The site considered here on 2-amino-4-hydroxy-6-hydroxymethyldihydropteridine pyrophosphokinase, from Alphaproteobacteria, mixes charged side chains with hydrophobic ones. A binder must cover the nonpolar patches while compensating any polar group it cuts off from water. The binder is a nanobody, and all structures and binding effects below are predictions, not experimental findings.

Target sequence: MKYLFSLGSNLFDRISYLSQAVNKLAFLKELKISSVYETKALLLEGYNPEWDKDFLNLCLSGFSDLDPFRMLGVCKQIEADLGRDLATPRWSPRVIDIDILLADNYIINDNKINIPHPGMLEREFVLVPACEIEANLIHPITNKPLHYALKKLHLNQISKVKKTKLELING

Starting nanobody: QVQLVESGGGLVQPGRSLRLSCAASGYPLRFFDIAWYRQAPGKQRELVASIRKDGDTGYADSVKGRFTISRDNGKNTVYLQMNSLKPEDTAVYYCNVVPPHYWGQGTQVTVSS

Predicted starting complex, target first:
């Protein structure tokens, strides 16, 4: 089963958390990993800098025999493991977000999981990295390639997403 | 296609409370991190409070201990309970996903004696 994921981090050492999450997903066959992209957080004066950092995002695709609910369990375990050591009294310590965007052509509407991910067609920080690696992948609801959804975004949304020169660590 | 609608604003005296609501249609908020933002006249929009998909919350220093963000997934609604309101809290309040998408009209909160 082919999976497409979105990974995001905006707390602490963001590139380290992205790298660790990617390494924990390295069991996927035929792994494709996008460049790391940066998106400006919205306005930041007077905020706690721990929750106010710019976002780093990437997309990742690969094959697994795990069904989508078991794959969700893997993603939740990775998120929990990476955040566990950062018990702070401040903002939420979840240092990594891992979303399942697509699982083949499945359509799942459940309390725990929605596939396709309900926000993926409107989010520039998802579509830009997704189209870097999987531009021609078909969205099962629209029956269109992902690049079609990217073209429908406003240019000012796309301009907010900047490709970085950051490289994943020991991946 | 996605509409986040803010409500519950009004004119209140200092020290009073208000509860803002952020509701959506066609957008299952349980799968998104949600935040409240505010914009006072002549100032930049600022982040006030956030709630993650798993229920974790965060607050700006200026509102800690006075404001509480919460989520009701059954009603597809996020709330901001604002206690001990001060004149400095006067602003238009907006909710959005995190990172933000398109902005709605917001709801006006005015704290004045």

Numbering is sequential along each chain, not by an antibody scheme. Swaps are always in the binder, and target residues are marked as such. Each trial builds on the reference, the best design so far.

## Trial 1

G58->Y/H101->N adds a ring to CDR2 and shrinks a CDR3 side chain. The starting design has no reliable pose, so neither original residue has known contacts. The pair yields a looser predicted binder. Its pose is also uncertain, leaving no structural explanation.

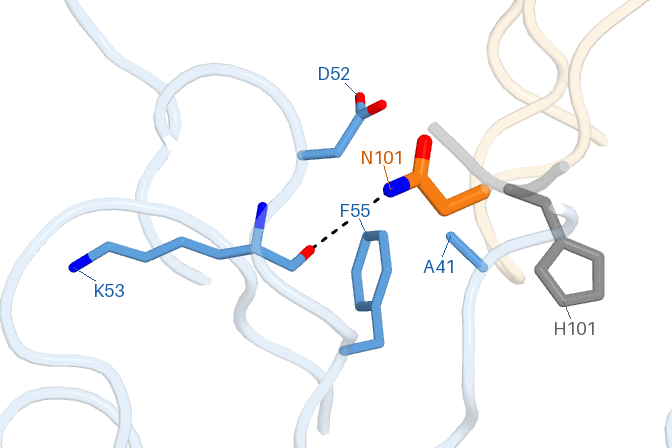
H101->N near target D52, K53 and F55, with the old binder laid onto the new pose; old side chains are gray, new ones orange and target residues blue. Each close-up shows one of several predicted models, with close polar atoms joined by dashes; the text goes by what most predictions agree on, which may be fewer bonds.

## Trial 2

Y27->F/Y102->R removes a CDR1 hydroxyl and puts a charge in CDR3, again with no known contacts. Following these swaps, the nanobody is predicted to bind more weakly. No dependable pose emerges to show why.

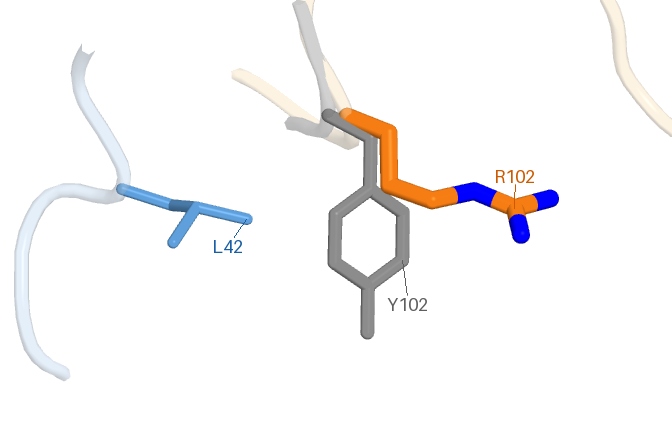
Y102->R near target L42, with the old binder laid onto the new pose.

## Trial 3

D56->Q/Y102->T replaces a CDR2 acid and a CDR3 aromatic, whose partners are likewise unknown. The modelled hold tightens, and this becomes the reference. Q56 lies against target S92 and hydrogen-bonds to its backbone, while T102 makes no stable contact. The longer, neutral amide plausibly suits this loop, though either swap could contribute.

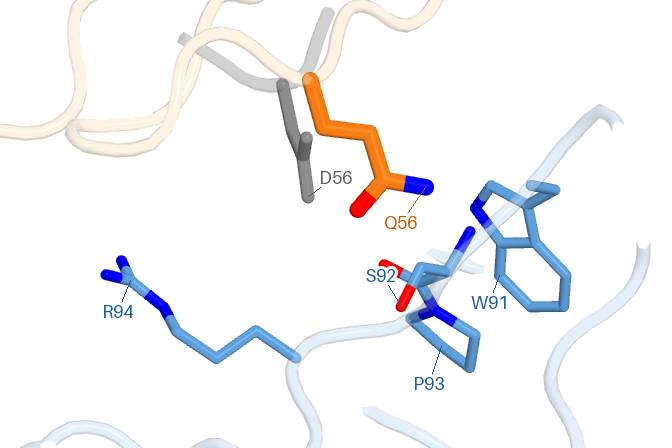
D56->Q beside target W91, S92, P93 and R94.

## Trial 4

P99->R/T102->N alters CDR3, where P99 rests on target F55 and F125 and T102 has no regular partner. Computationally, the variant binds unfavorably compared with the reference. Its pose is too uncertain to assign a cause.

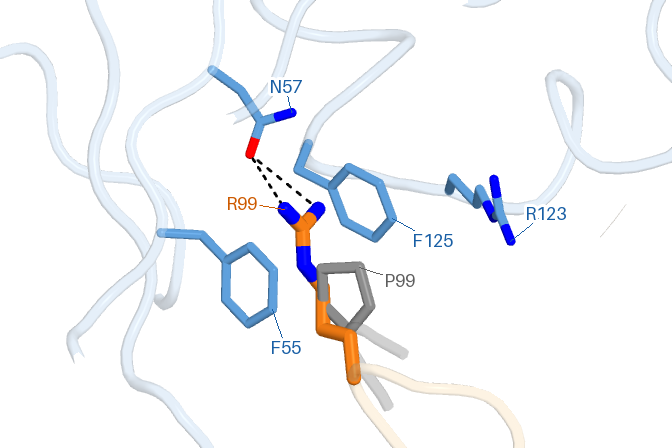
P99->R near target F55, N57, R123 and F125.

## Trial 5

R52->S/P99->R combines the same proline replacement with a shorter CDR2 residue. R52 hydrogen-bonds to the target S92 backbone and lies along target R94 despite their like charges. The result is a much looser predicted binder, without a credible pose. Losing the R52 contacts may add to any cost at position 99.

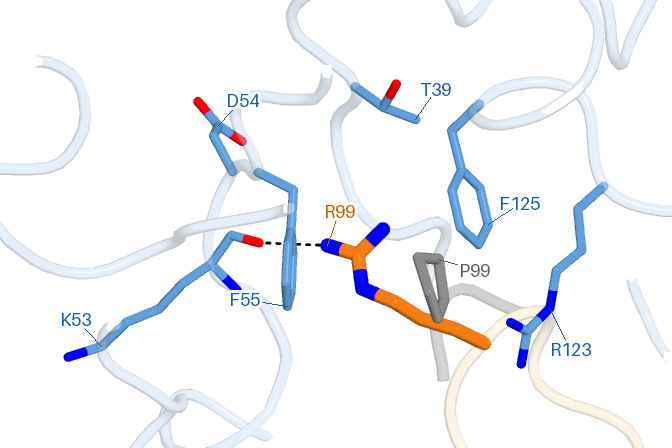
P99->R near target T39, F55, R123 and F125.

## Trial 6

P99->R/P100->G removes both CDR3 prolines, the first lying on target F55 and F125, the second grazing target L42. The nanobody is now predicted to bind far more strongly and becomes the reference.

R99 keeps the aromatic packing and adds hydrogen bonds to target T39 and N57. G100 has no steady contact. Binder H101 gains a hydrogen bond to target E124 and packs against it and target Q157, while binder V98 leaves target F55. Since R99 fared poorly in both trials retaining P100, glycine probably gives the loop the freedom to seat it.

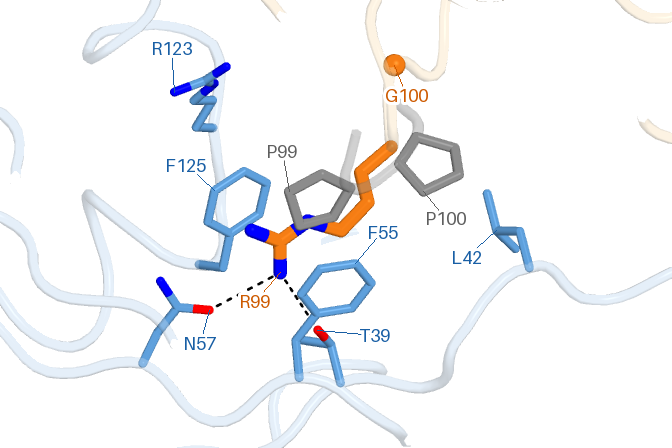
P99->R/P100->G among target T39, L42, F55, N57 and F125.

## Trial 7

D33->L/S50->I introduces hydrophobic side chains where D33, in CDR1, forms a salt bridge with target R94 and S50, in CDR2, touches target W51. The computed hold loosens sharply. L33 reaches target F55, but I50 only brushes target L42. Binder K53 loses its salt bridge to target D97, and binder R52 its backbone hydrogen bond. The new packing seems a poor exchange for these polar links.

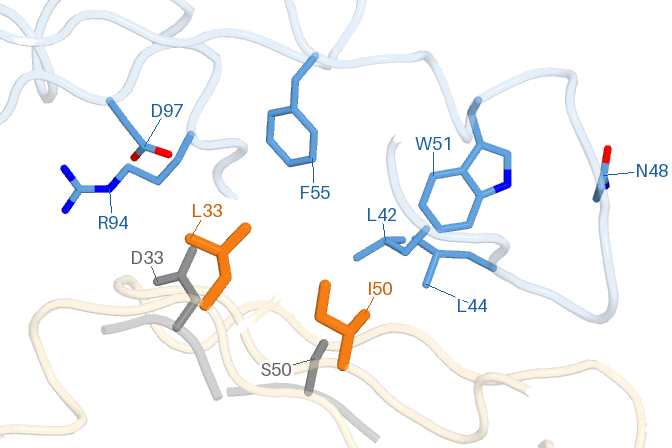
D33->L/S50->I among target L42, W51, F55, R94 and D97.

## Trial 8

R30->M/R52->D removes two positive charges. R30, in CDR1, lies on target N111, and R52 now bridges to target E50 alongside its earlier contacts. The variant compares unfavorably with the reference in predicted binding. M30 retains the packing, and D52 touches target P93 and pairs with target R94. Turning that repulsion into attraction apparently fails to repay the lost links to target E50 and S92, although M30 may share the cost.

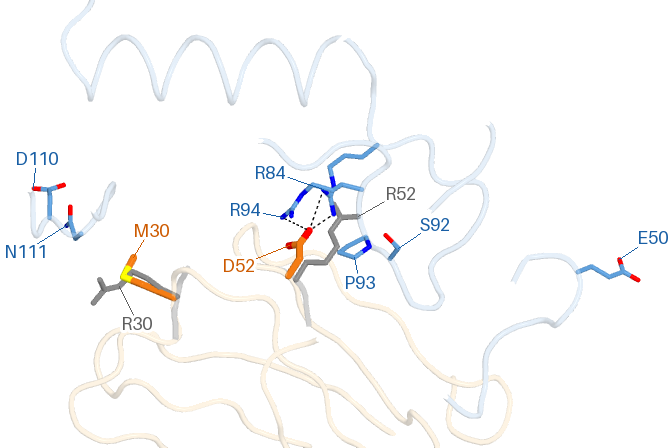
R30->M/R52->D near target E50, S92, P93, R94 and N111.

## Trial 9

Q56->N/H101->K changes two hydrogen-bonding residues: Q56 meets target W91 and S92, and H101 meets target E124 and Q157. The pair gives a looser modelled binder. N56 hardly reaches its loop, and K101 keeps only the packing on target Q157. Both hydrogen bonds disappear, suggesting that reach and geometry matter more than polarity alone.

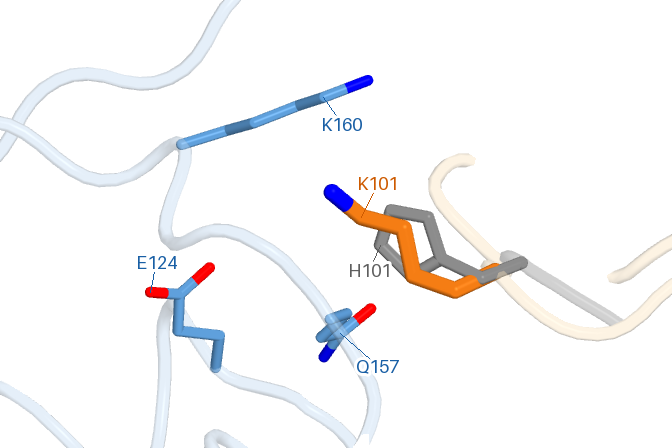
H101->K beside target E124, Q157 and K160.

## Trial 10

Y27->G/S50->P replaces a tyrosine that skims target P118, G119 and E122, and the serine on target W51. Predicted binding is weaker. Neither new residue holds a contact, and the pose shifts. Binder R30 gains a hydrogen bond to the target D110 backbone, but binder P28 and F32 leave target P118 and H117, respectively. Altered backbone flexibility may unsettle the CDR1 packing.

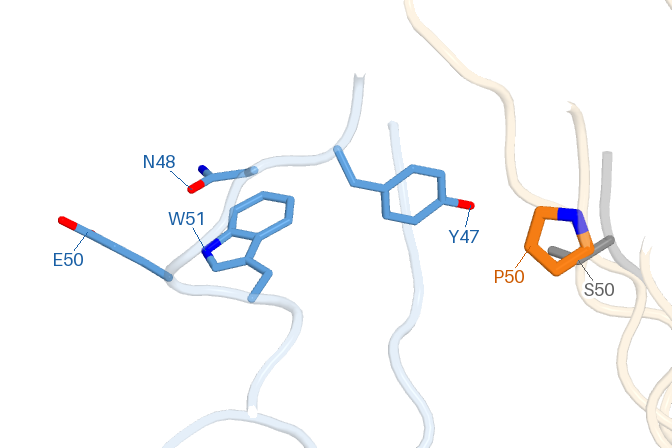
S50->P near target Y47, N48, E50 and W51.

## Trial 11

F32->Y/G100->P adds a hydroxyl to the CDR1 ring lying on target H117, P118, G119 and R123, and restores proline at the contact-free position 100. The predicted hold loosens greatly, and no reliable pose remains. This fits the earlier difficulty with R99 beside P100, though the hydroxyl may also be hard to accommodate.

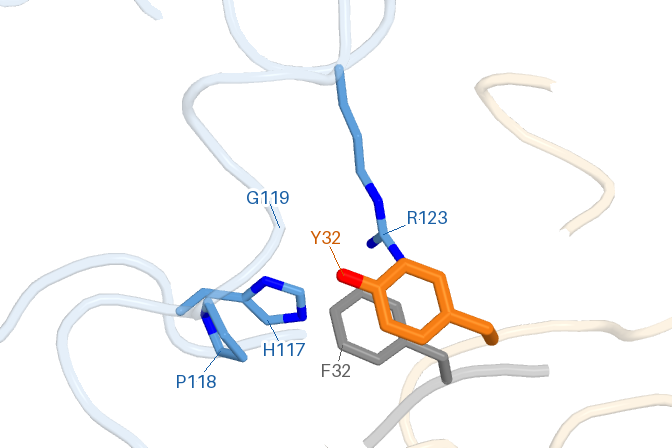
F32->Y beside target H117, P118, G119 and R123.

## Trial 12

R30->K/D33->N keeps the charge beside target N111 and neutralizes the partner of target R94. Computed binding is far less favorable than for the reference. The pose shifts, with K30 hydrogen-bonding to target N111 and N33 only grazing target D97. Binder R52 trades its bond to target S92 for links to target N10 and D97. Despite these additions, losing the D33 salt bridge is a likely cost.

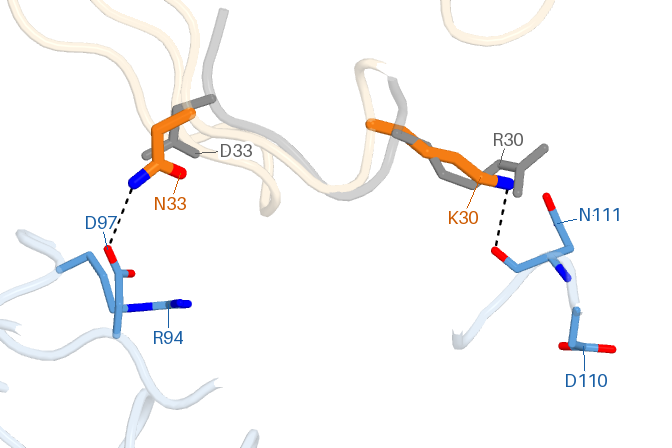
R30->K/D33->N near target R94, D97, D110 and N111.

## Trial 13

G58->Y/H101->L replaces a glycine barely in reach of target N48 and the histidine bonded to target E124. This yields a looser predicted binder. Y58 packs against target W51, and L101 against target Q157 and K160. As with lysine, the bond to target E124 is lost, and extra packing does not appear to compensate.

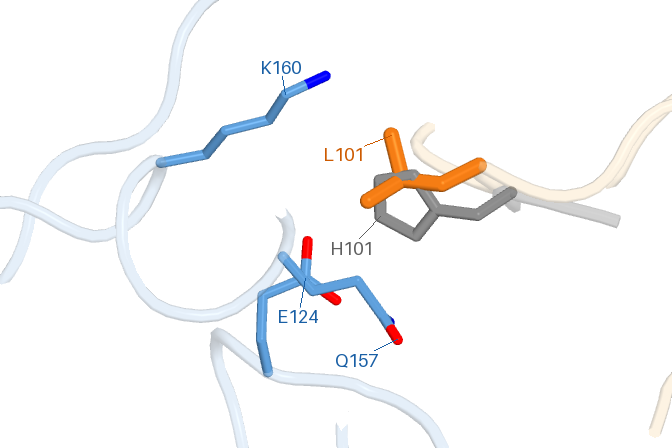
H101->L beside target E124, Q157 and K160.

## Trial 14

R30->L/R99->L replaces the arginine on target N111 and the one bonded to target T39 and N57. The nanobody is expected to bind much more weakly. L30 scarcely touches its partner. L99 covers target T39, F55 and F125 but cannot donate side-chain hydrogen bonds, suggesting that this patch needs a polar tip as well as a hydrocarbon stem.

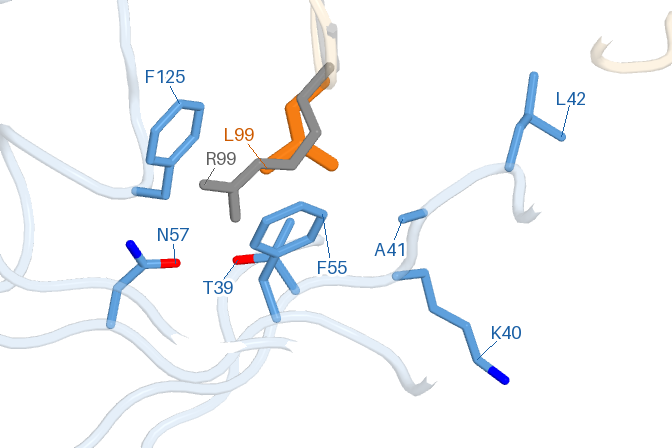
R99->L among target T39, F55, N57 and F125.

## Trial 15

F32->I/D33->S removes both the ring on the target H117 loop and the acid paired with target R94. The modelled hold loosens markedly. Without a trustworthy pose the effects cannot be separated, but every tested pair replacing either residue has fared much worse.

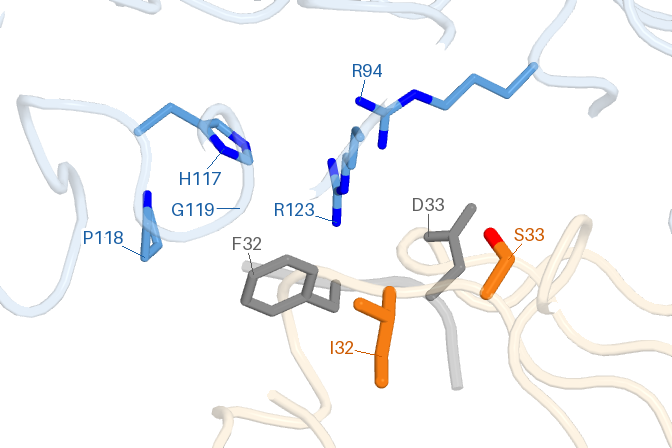
F32->I/D33->S near target R94, H117, P118, G119 and R123.

## Trial 16

Y27->I/T102->N replaces the tyrosine skimming target P118, G119 and E122, and a threonine without a steady partner. Computationally, the variant binds favorably compared with the reference and replaces it. I27 has no stable contact, while N102 hydrogen-bonds to target E122. The pose shifts, bringing binder framework residues Y37 and L47 onto target L42, with L47 also on target L44. Both gains plausibly help, but neither swap is isolated, and N102 also appeared in the weaker variant of trial 4.

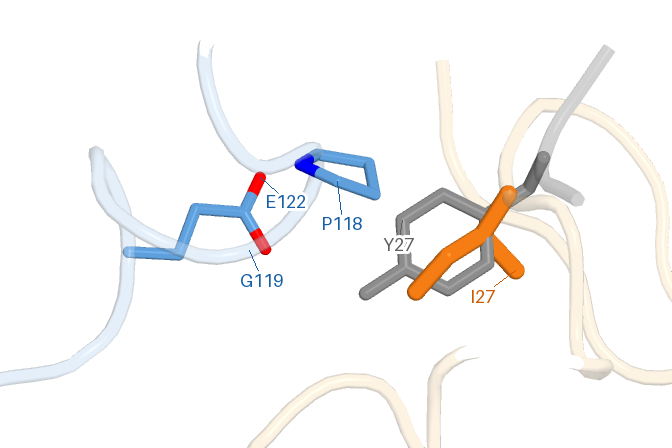
Y27->I near target P118, G119 and E122.

## Final design and target preferences

The design from trial 16 is the best overall, with a confidently modelled interface and far better predicted binding than the start. It carries Y27->I/D56->Q/P99->R/P100->G/Y102->N.

Final sequence: QVQLVESGGGLVQPGRSLRLSCAASGIPLRFFDIAWYRQAPGKQRELVASIRKDGQTGYADSVKGRFTISRDNGKNTVYLQMNSLKPEDTAVYYCNVVRGHNWGQGTQVTVSS

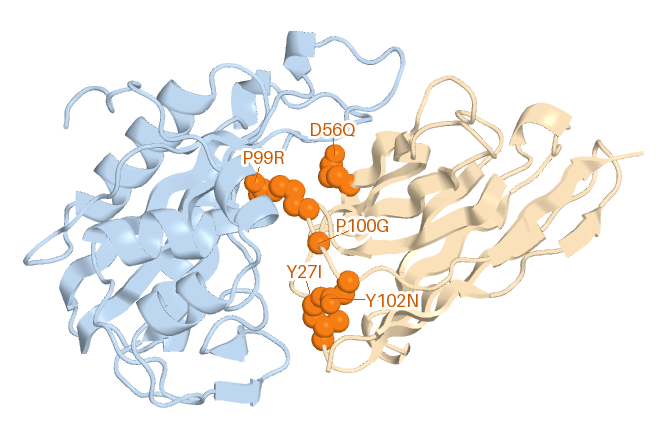
The final complex, with the target pale blue, the binder pale orange and side chains that differ from the start as orange spheres.

In CDR3, the predictions favor arginine at 99, packing on target F55 and F125 and bonding to target T39 and N57, with flexible glycine at 100. H101 and N102 supply hydrogen bonds to target E124, Q157 and E122.

In CDR1, they favor F32 on the target loop around P118, supported by binder P28 and F31, with R30 on target N111. They also favor keeping D33, although its salt bridge is not among the final contacts. In CDR2, R52 lies on target R94, K53 pairs with target D97 and D99, and Q56 has the length to reach the target S92 backbone. The framework covers target L42 and L44 and hydrogen-bonds to target E45.

The predictions disfavor proline directly after R99, shorter residues at 52 or 56, and hydrophobic replacements at 33, 99 or 101 that sacrifice polar links. Because all swaps came in pairs, these single-position preferences remain inferences.